# Mutations of a minibinder against a MerR family transcriptional regulator from Nonomuraea muscovyensis

Target sequence: MEQVADQLGTATEIARALHGLCANLTPAMIRGYAHRGHMVNRGHDKTGRPLYRVGDVLDLLIEKIAG

Starting binder: MSKKKLSEEEKKEKLEILKYILKKLEKKFNASPYTSPKMKEFIKKLLKVLKGSSPDEAIKSAKELIEEFKEEADEDDAHIVNQLESIFDNIENQ

Co-folded model of the target and the binder:
Amino acid sequence: MEQVADQLGTATEIARALHGLCANLTPAMIRGYAHRGHMVNRGHDKTGRPLYRVGDVLDLLIEKIAG
Amino acid sequence: MSKKKLSEEEKKEKLEILKYILKKLEKKFNASPYTSPKMKEFIKKLLKVLKGSSPDEAIKSAKELIEEFKEEADEDDAHIVNQLESIFDNIENQ
């Protein structure tokens, strides 16, 4: 089973991966969703940057589309 | 002009993510009594087309389905269809 939704990334990594699917998704928006409680920080990479779950970001996009 | 391997792999990756989005939308719409049968069928058709052959053929077929559905879609569905069209346009123009 492919589990793309369970992959973790920094805000920059996820914004890059989703570029083209949501042209306006920026790292700042992802971090903002986390600050407002829409997403949970899933840990940190070895340089201390917060990690987020790709599926959590995608769920927010899905709500925007269905909206 | 050989195949754009890196670009093609990026399109495949984005299409996998898009299939995830569409499957979640399908589930959300099937659970709702307010989603039109036309919209439910449209999402189902999109998912079938995206399982197809090459990324370029899948995108082309999906855009054709979107154009057909735009002529039939209720006003309440138009914003969803337009957002999906924008996503496919963005992927194609990467």
């Amino acid at each position: 089973m492919e589990q793309v939704a369970d992959q973790l990334g920094t805000a920059t990594e996820i914004a890059r991966a989703l570029h083209g699917l949501c042209a306006n998704l920026t790292p700042a928006m992802i971090r903002g969703y986390a600050h407002r409680g829409h997403m949970v920080n899933r840990g940190h990479d070895k340089t201390g940057r917060p990690l987020y779950r790709v599926g959590d970001v995608l769920d927010l996009l899905i709500e925007k589309i269905a909206g | 002009m050989s195949k754009k391997k890196l670009s093609e792999e990026e399109k495949k990756e984005k299409l996998e993510i898009l299939k995830y989005i569409l499957k979640k939308l399908e589930k959300k719409f099937n659970a709702s009594p307010y989603t039109s049968p036309k919209m439910k069928e449209f999402i189902k058709k999109l998912l079938k087309v995206l399982k197809g052959s090459s990324p370029d053929e899948a995108i082309k077929s999906a855009k054709e389905l979107i154009e057909e559905f735009k002529e039939e879609a209720d006003e309440d569905d138009a914003h969803i269809v337009n957002q999906l069209e924008s996503i496919f346009d963005n992927i194609e123009n990467q």

All structures, and all judgments of whether a mutation raised, lowered or preserved binding, were computed rather than measured.

## S54D and Q83S

Were the binder to take on S54D and Q83S, predicted binding would stay about the same. Binder loop position 54 made no steady contact with either side chain. In helix 4, Ser83 lost the hydrogen bond from glutamine to the backbone of target Ile65 but still packed against that residue, suggesting that the bond was dispensable. The starting design remained the parent.

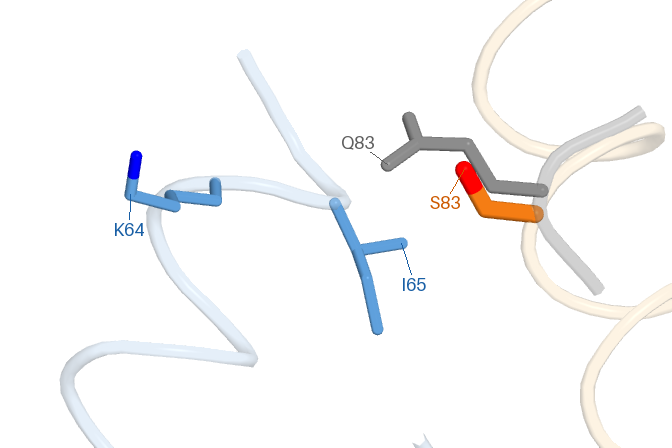
Q83S beside target Lys64 and Ile65, with the old side chain gray, the new one orange and target residues blue. Dashes in these pictures mark polar contacts in a single prediction; some don't hold up in repeat predictions, and the text doesn't count them.

## Y20N, K24L and Q83D

Variant Y20N/K24L/Q83D showed a loss in predicted affinity and was dropped. In binder helix 1, Tyr20 had rested on target Ala5 and Leu58, which the smaller, polar asparagine only grazed. Leu24 added target Leu58 to its existing Ile62 contact, but Asp83 disengaged from the target. Reduced nonpolar coverage at positions 20 and 83 may have outweighed that gain.

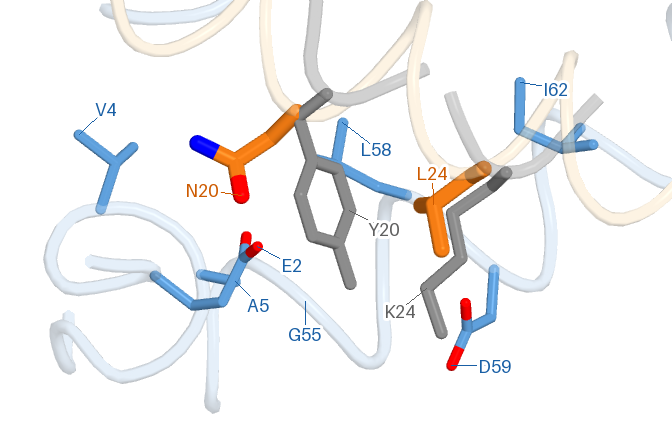
Y20N and K24L with target Val4, Ala5, Leu58 and Ile62.

## I80W, I87L and I91R

I80W, I87L and I91R brought a drop in predicted affinity, and the parent was kept. Within binder helix 4, Trp80 gained packing on target Ile65 and Ala66. However, both Ile87 and Ile91 had packed on target Leu21; Leu87 scarcely reached it and Arg91 held no steady contact. That leucine probably needed close-fitting nonpolar partners.

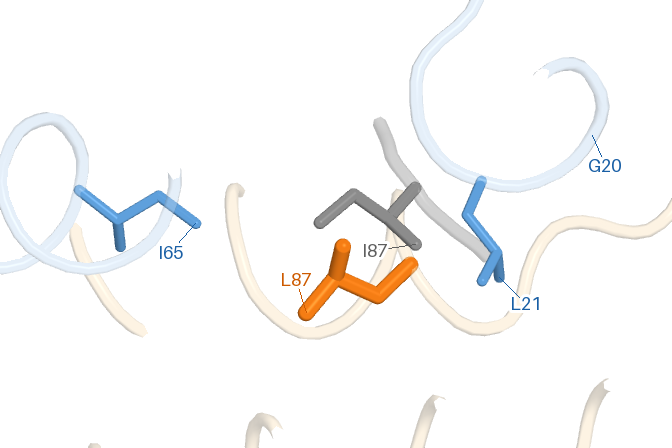
I87L with target Gly20, Leu21 and Ile65.

## E13F and K14L

With E13F and K14L, predicted binding improved, and this design became the parent. In binder helix 1, Glu13 had lacked steady contacts, whereas Phe13 packed on target Val4 and Ala17. Leu14 exchanged the lysine's hydrogen bonds to the backbone of target Ala17 and His19 for packing on target Gly20 and Leu21. Covering this largely nonpolar surface plausibly repaid the lost bonds, although neither mutation was tested alone.

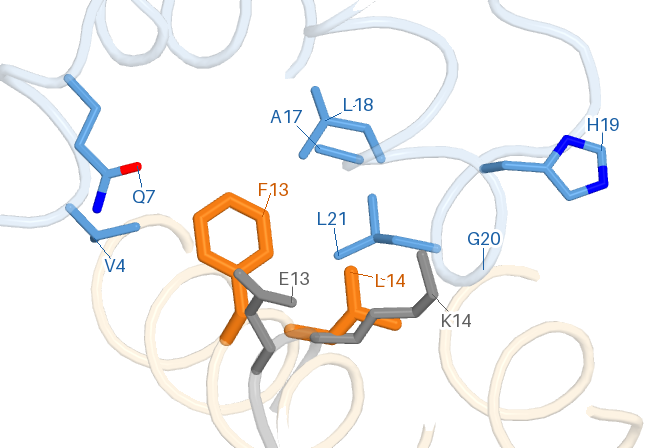
E13F and K14L with target Val4, Ala17, His19, Gly20 and Leu21.

## Q83S, I91V and Q94S

Variant Q83S/I91V/Q94S gained predicted affinity and was carried forward. Binder Ser83 again kept only its packing on target Ile65. Val91 preserved both the packing on target Leu21 and a main-chain hydrogen bond with target Gly20. At the binder's C terminus, Ser94 hydrogen-bonded to the backbone of that glycine, against which glutamine had only packed. This bond may have helped, but the contributions were not separated.

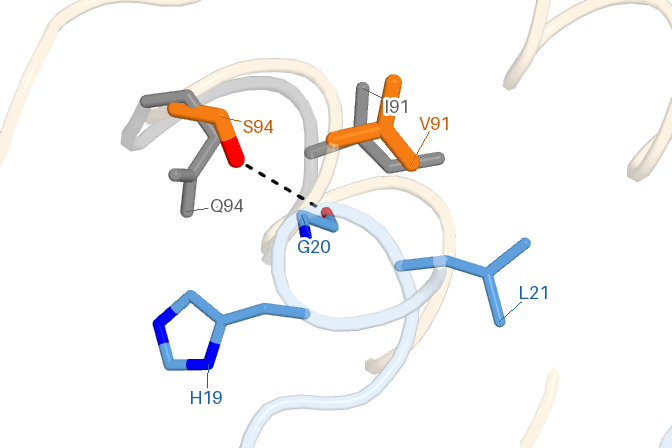
I91V and Q94S with target His19, Gly20 and Leu21.

## E16F, H79L and N90Y

The prediction for E16F, H79L and N90Y was a large loss of affinity, so the parent stood. No reliable complex was obtained. In the parent, binder Glu16 had packed on target Met1 and Val4, His79 had brushed the target's C terminus, and Asn90 had hydrogen-bonded to the backbone of target His19, Gly20 and Leu21. Tyrosine was unlikely to reproduce the bonding of that compact amide.

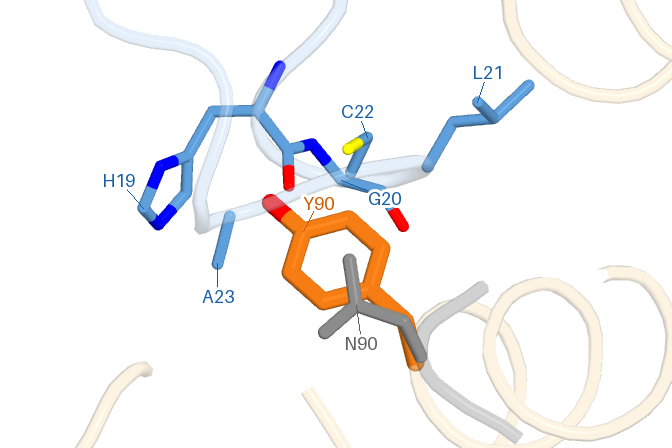
N90Y laid onto the parent's pose, with target His19, Gly20 and Leu21.

## L25Y, F29K and N90S

Adopting L25Y, F29K and N90S would, by prediction, weaken binding greatly; they were not retained. In binder helix 1, Tyr25 contacted target Ala66 in place of Ile62 and Ile65, while Lys29 lost the phenylalanine's packing on Ala66. Ser90 bonded only to the backbone of target Gly20, and the salt bridge from binder Lys28 to target Glu63 disappeared. Both ends of the interface appeared to have loosened.

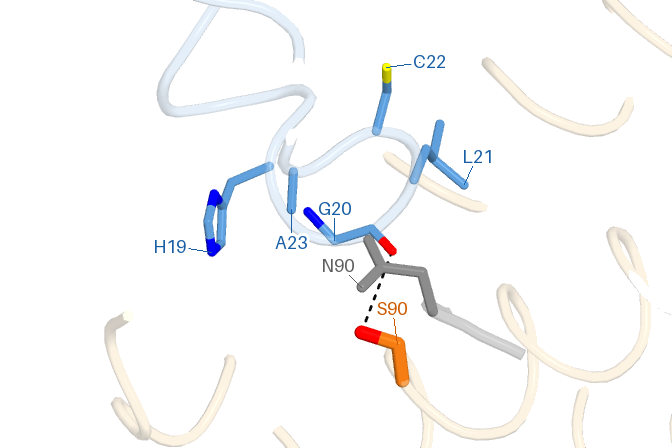
N90S with target His19, Gly20 and Leu21.

## L18V, K23R and L25M

Variant L18V/K23R/L25M had lower computed affinity and was set aside. In binder helix 1, the shorter Val18 largely withdrew from target Leu21, and Met25 kept target Ile65 but lost Ile62. Arg23 gave up only a marginal contact with target Met1. Binder Asn90 also lost its bonds to target His19 and Gly20, so the cost may have extended beyond the mutated sites.

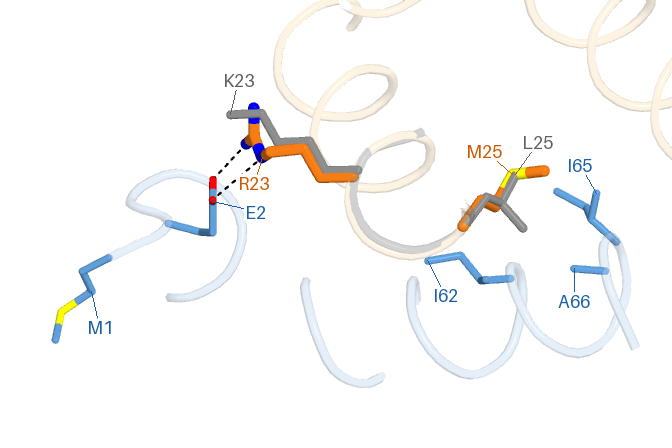
L25M and K23R with target Met1, Ile62 and Ile65.

## L14F and I87T

L14F with I87T was expected to reduce affinity sharply, leaving the parent in place. Binder Phe14 packed on target Leu21 instead of Gly20. The smaller, more polar Thr87 kept target Leu21 but no longer reached Ile65. Hydrogen bonds from binder Asn90 to target His19 and from Ser94 to target Gly20 were also lost, suggesting a disturbed fit around that stretch of backbone.

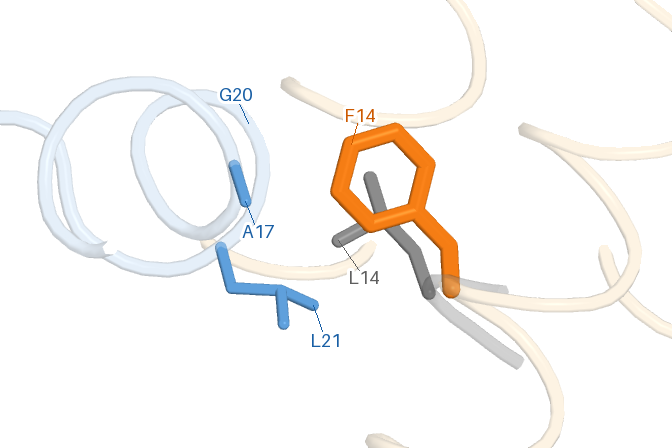
L14F with target Ala17, Gly20 and Leu21.

## I21V, L25R and K28M

Had the binder taken on I21V, L25R and K28M, predicted binding would have fallen steeply, and the design was discarded. Its placement on the target was uncertain. In the parent's helix 1, Ile21 and Leu25 had covered target Ile62, and Lys28 had paired with target Glu63. Shortening one nonpolar side chain, charging another and removing the salt bridge could each have contributed.

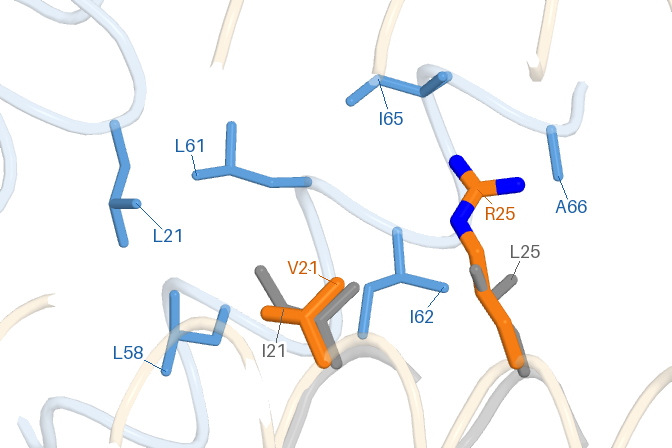
I21V and L25R with target Leu58, Ile62 and Ile65.

## F13W, E16P and I87W

Variant F13W/E16P/I87W suffered a large predicted loss in affinity and was not kept. Binder Trp13 retained the phenylalanine's contacts and added target Gln7, Trp87 still touched target Leu21 and Ile65, and Pro16 kept target Val4 but lost Met1. Elsewhere, binder Ile17 lost target Leu21 and Tyr20 lost target Ile62. Proline, which lacks a backbone NH, may have distorted helix 1, or the tryptophans may have crowded the interface.

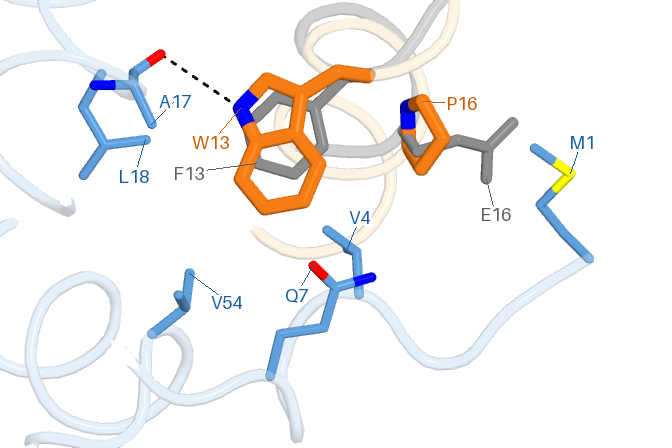
F13W and E16P with target Met1, Val4, Gln7 and Ala17.

## Y20H, K23P and N90L

Y20H, K23P and N90L were predicted to cost much of the affinity, and the parent was unchanged. No dependable binding arrangement emerged. Binder Tyr20 had spanned target Ala5, Gly55, Leu58 and Ile62 while hydrogen-bonding to Asp59, a reach that histidine probably lacked. The side chain of Leu90 could not replace the asparagine's hydrogen bonds, and Pro23, at a peripheral site, risked bending helix 1.

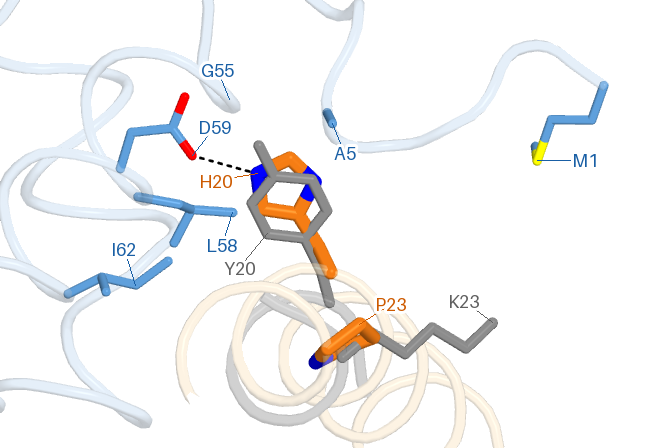
Y20H and K23P with target Met1, Ala5, Leu58, Asp59 and Ile62.

## K11L, I17A and I80V

Introducing K11L, I17A and I80V improved predicted binding and produced a new parent. Binder position 11 remained without steady contacts, and Val80 only grazed target Ile65, on which isoleucine had packed. Ala17 kept target Leu58 but gave up Val4, Leu18 and Leu21. Meanwhile, binder Leu14 gained target Leu18, Tyr20 gained packing on target Asp59, and Ile21 regained target Leu58. Smaller side chains may have let helix 1 settle closer, although the contacts did not establish this.

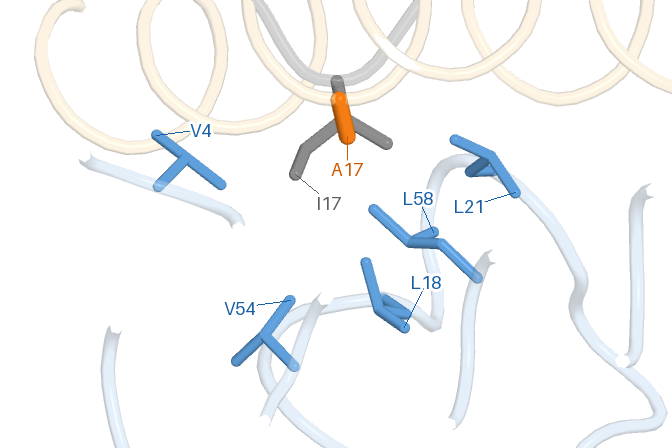
I17A with target Val4, Leu18, Leu21 and Leu58.

## L18I, Y34E and E67K

Variant L18I/Y34E/E67K showed essentially no change in predicted affinity and did not replace the parent. Binder positions 34, in a loop, and 67, in helix 3, made no steady target contact before or after. Ile18 touched target Leu21 only lightly, as valine had, suggesting that this contact alone was not decisive.

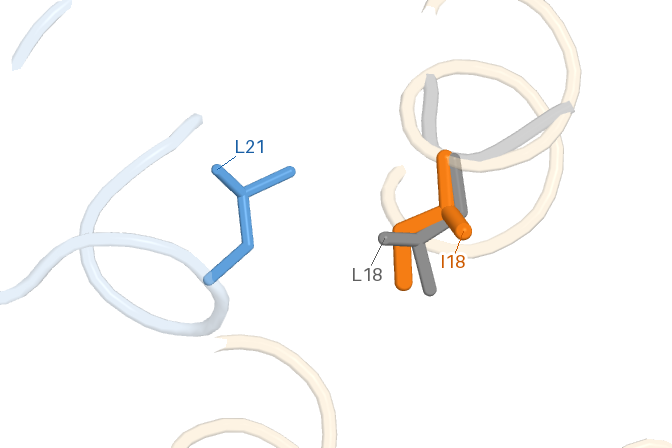
L18I with target Leu21.

## E41D, S61K and H79K

E41D, S61K and H79K were judged to make no real difference to predicted affinity, so the parent was retained. Binder positions 41 and 61, in helices 2 and 3, remained outside the interface. Lys79 preserved the histidine's hydrogen bond to the backbone of target Lys64, so either donor apparently sufficed.

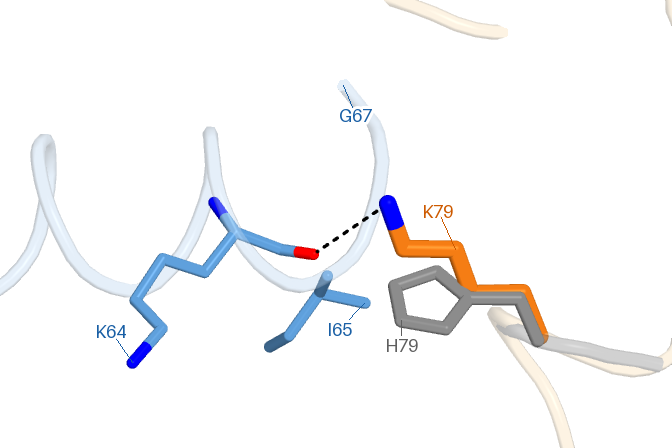
H79K with target Lys64, Ile65 and Gly67.

## L14Y, E16D and Y20E

With L14Y, E16D and Y20E, the binder would be expected to bind far more weakly, and the design was dropped. Binder Tyr14 gained hydrogen bonds to the backbone of target Ala17 and Gly20 but lost packing on target Leu18. Asp16 still touched target Val4. Glu20 kept target Ala5 and Leu58 but lost Gly55, Asp59 and Ile62, and its negative charge may have been unfavorable near Asp59.

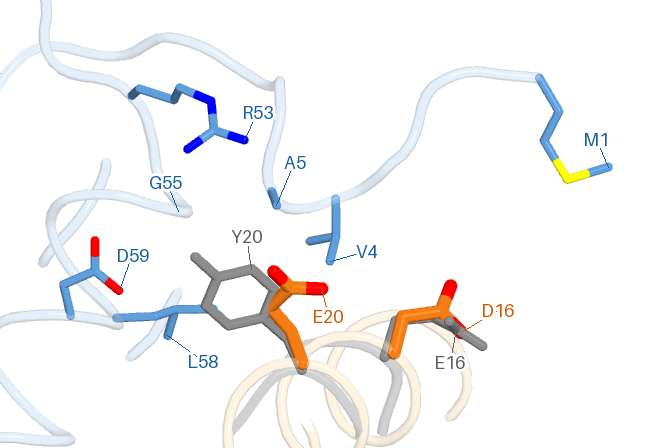
Y20E and E16D with target Val4, Ala5, Gly55, Leu58 and Asp59.

## Final design and target preferences

The best design combined K11L, E13F, K14L, I17A, I80V, Q83S, I91V and Q94S. Its predicted binding was far better than that of the starting design, with a confidently modelled interface.

Final binder: MSKKKLSEEELKFLLEALKYILKKLEKKFNASPYTSPKMKEFIKKLLKVLKGSSPDEAIKSAKELIEEFKEEADEDDAHVVNSLESIFDNVENS

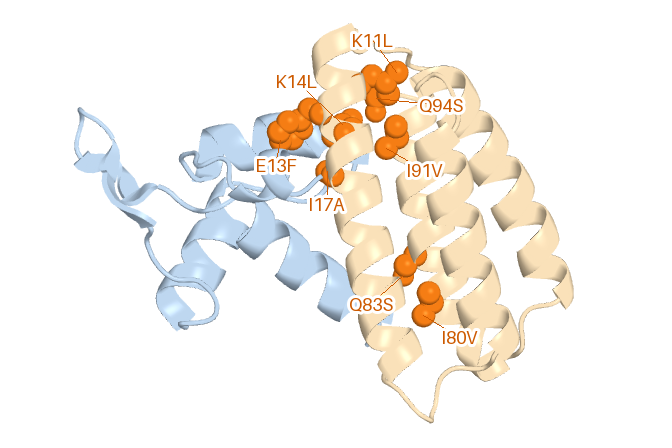
The final complex, with the target pale blue, the binder pale orange and side chains differing from the start shown as orange spheres.

Because mutations were tested in groups, individual preferences remained inferences. The predictions favored nonpolar coverage of the target's helices by binder helix 1: Phe13 on target Val4 and Ala17, Leu14 on target Leu18, Gly20 and Leu21, a small Ala17 on target Leu58, and Ile21 and Leu25 on target Ile62. Binder Tyr20 combined broad packing with a hydrogen bond to target Asp59, while Lys24 and Lys28 formed salt bridges with target Asp59 and Glu63.

In binder helix 4, the predictions favored Ile87 between target Leu21 and Ile65, a compact nonpolar Val91 on target Leu21, and Asn90 bonding to the backbone of target His19 and Gly20. Serine sufficed at binder position 83, and sites away from the interface tolerated changes in charge.

The predictions disfavored designs with proline in helix 1, aromatic replacements for binder Leu14, or charged residues at nonpolar contact positions 25 and 91. Every design that replaced binder Glu16, Tyr20, Leu25, Ile87 or Asn90 was predicted to bind less well than its parent.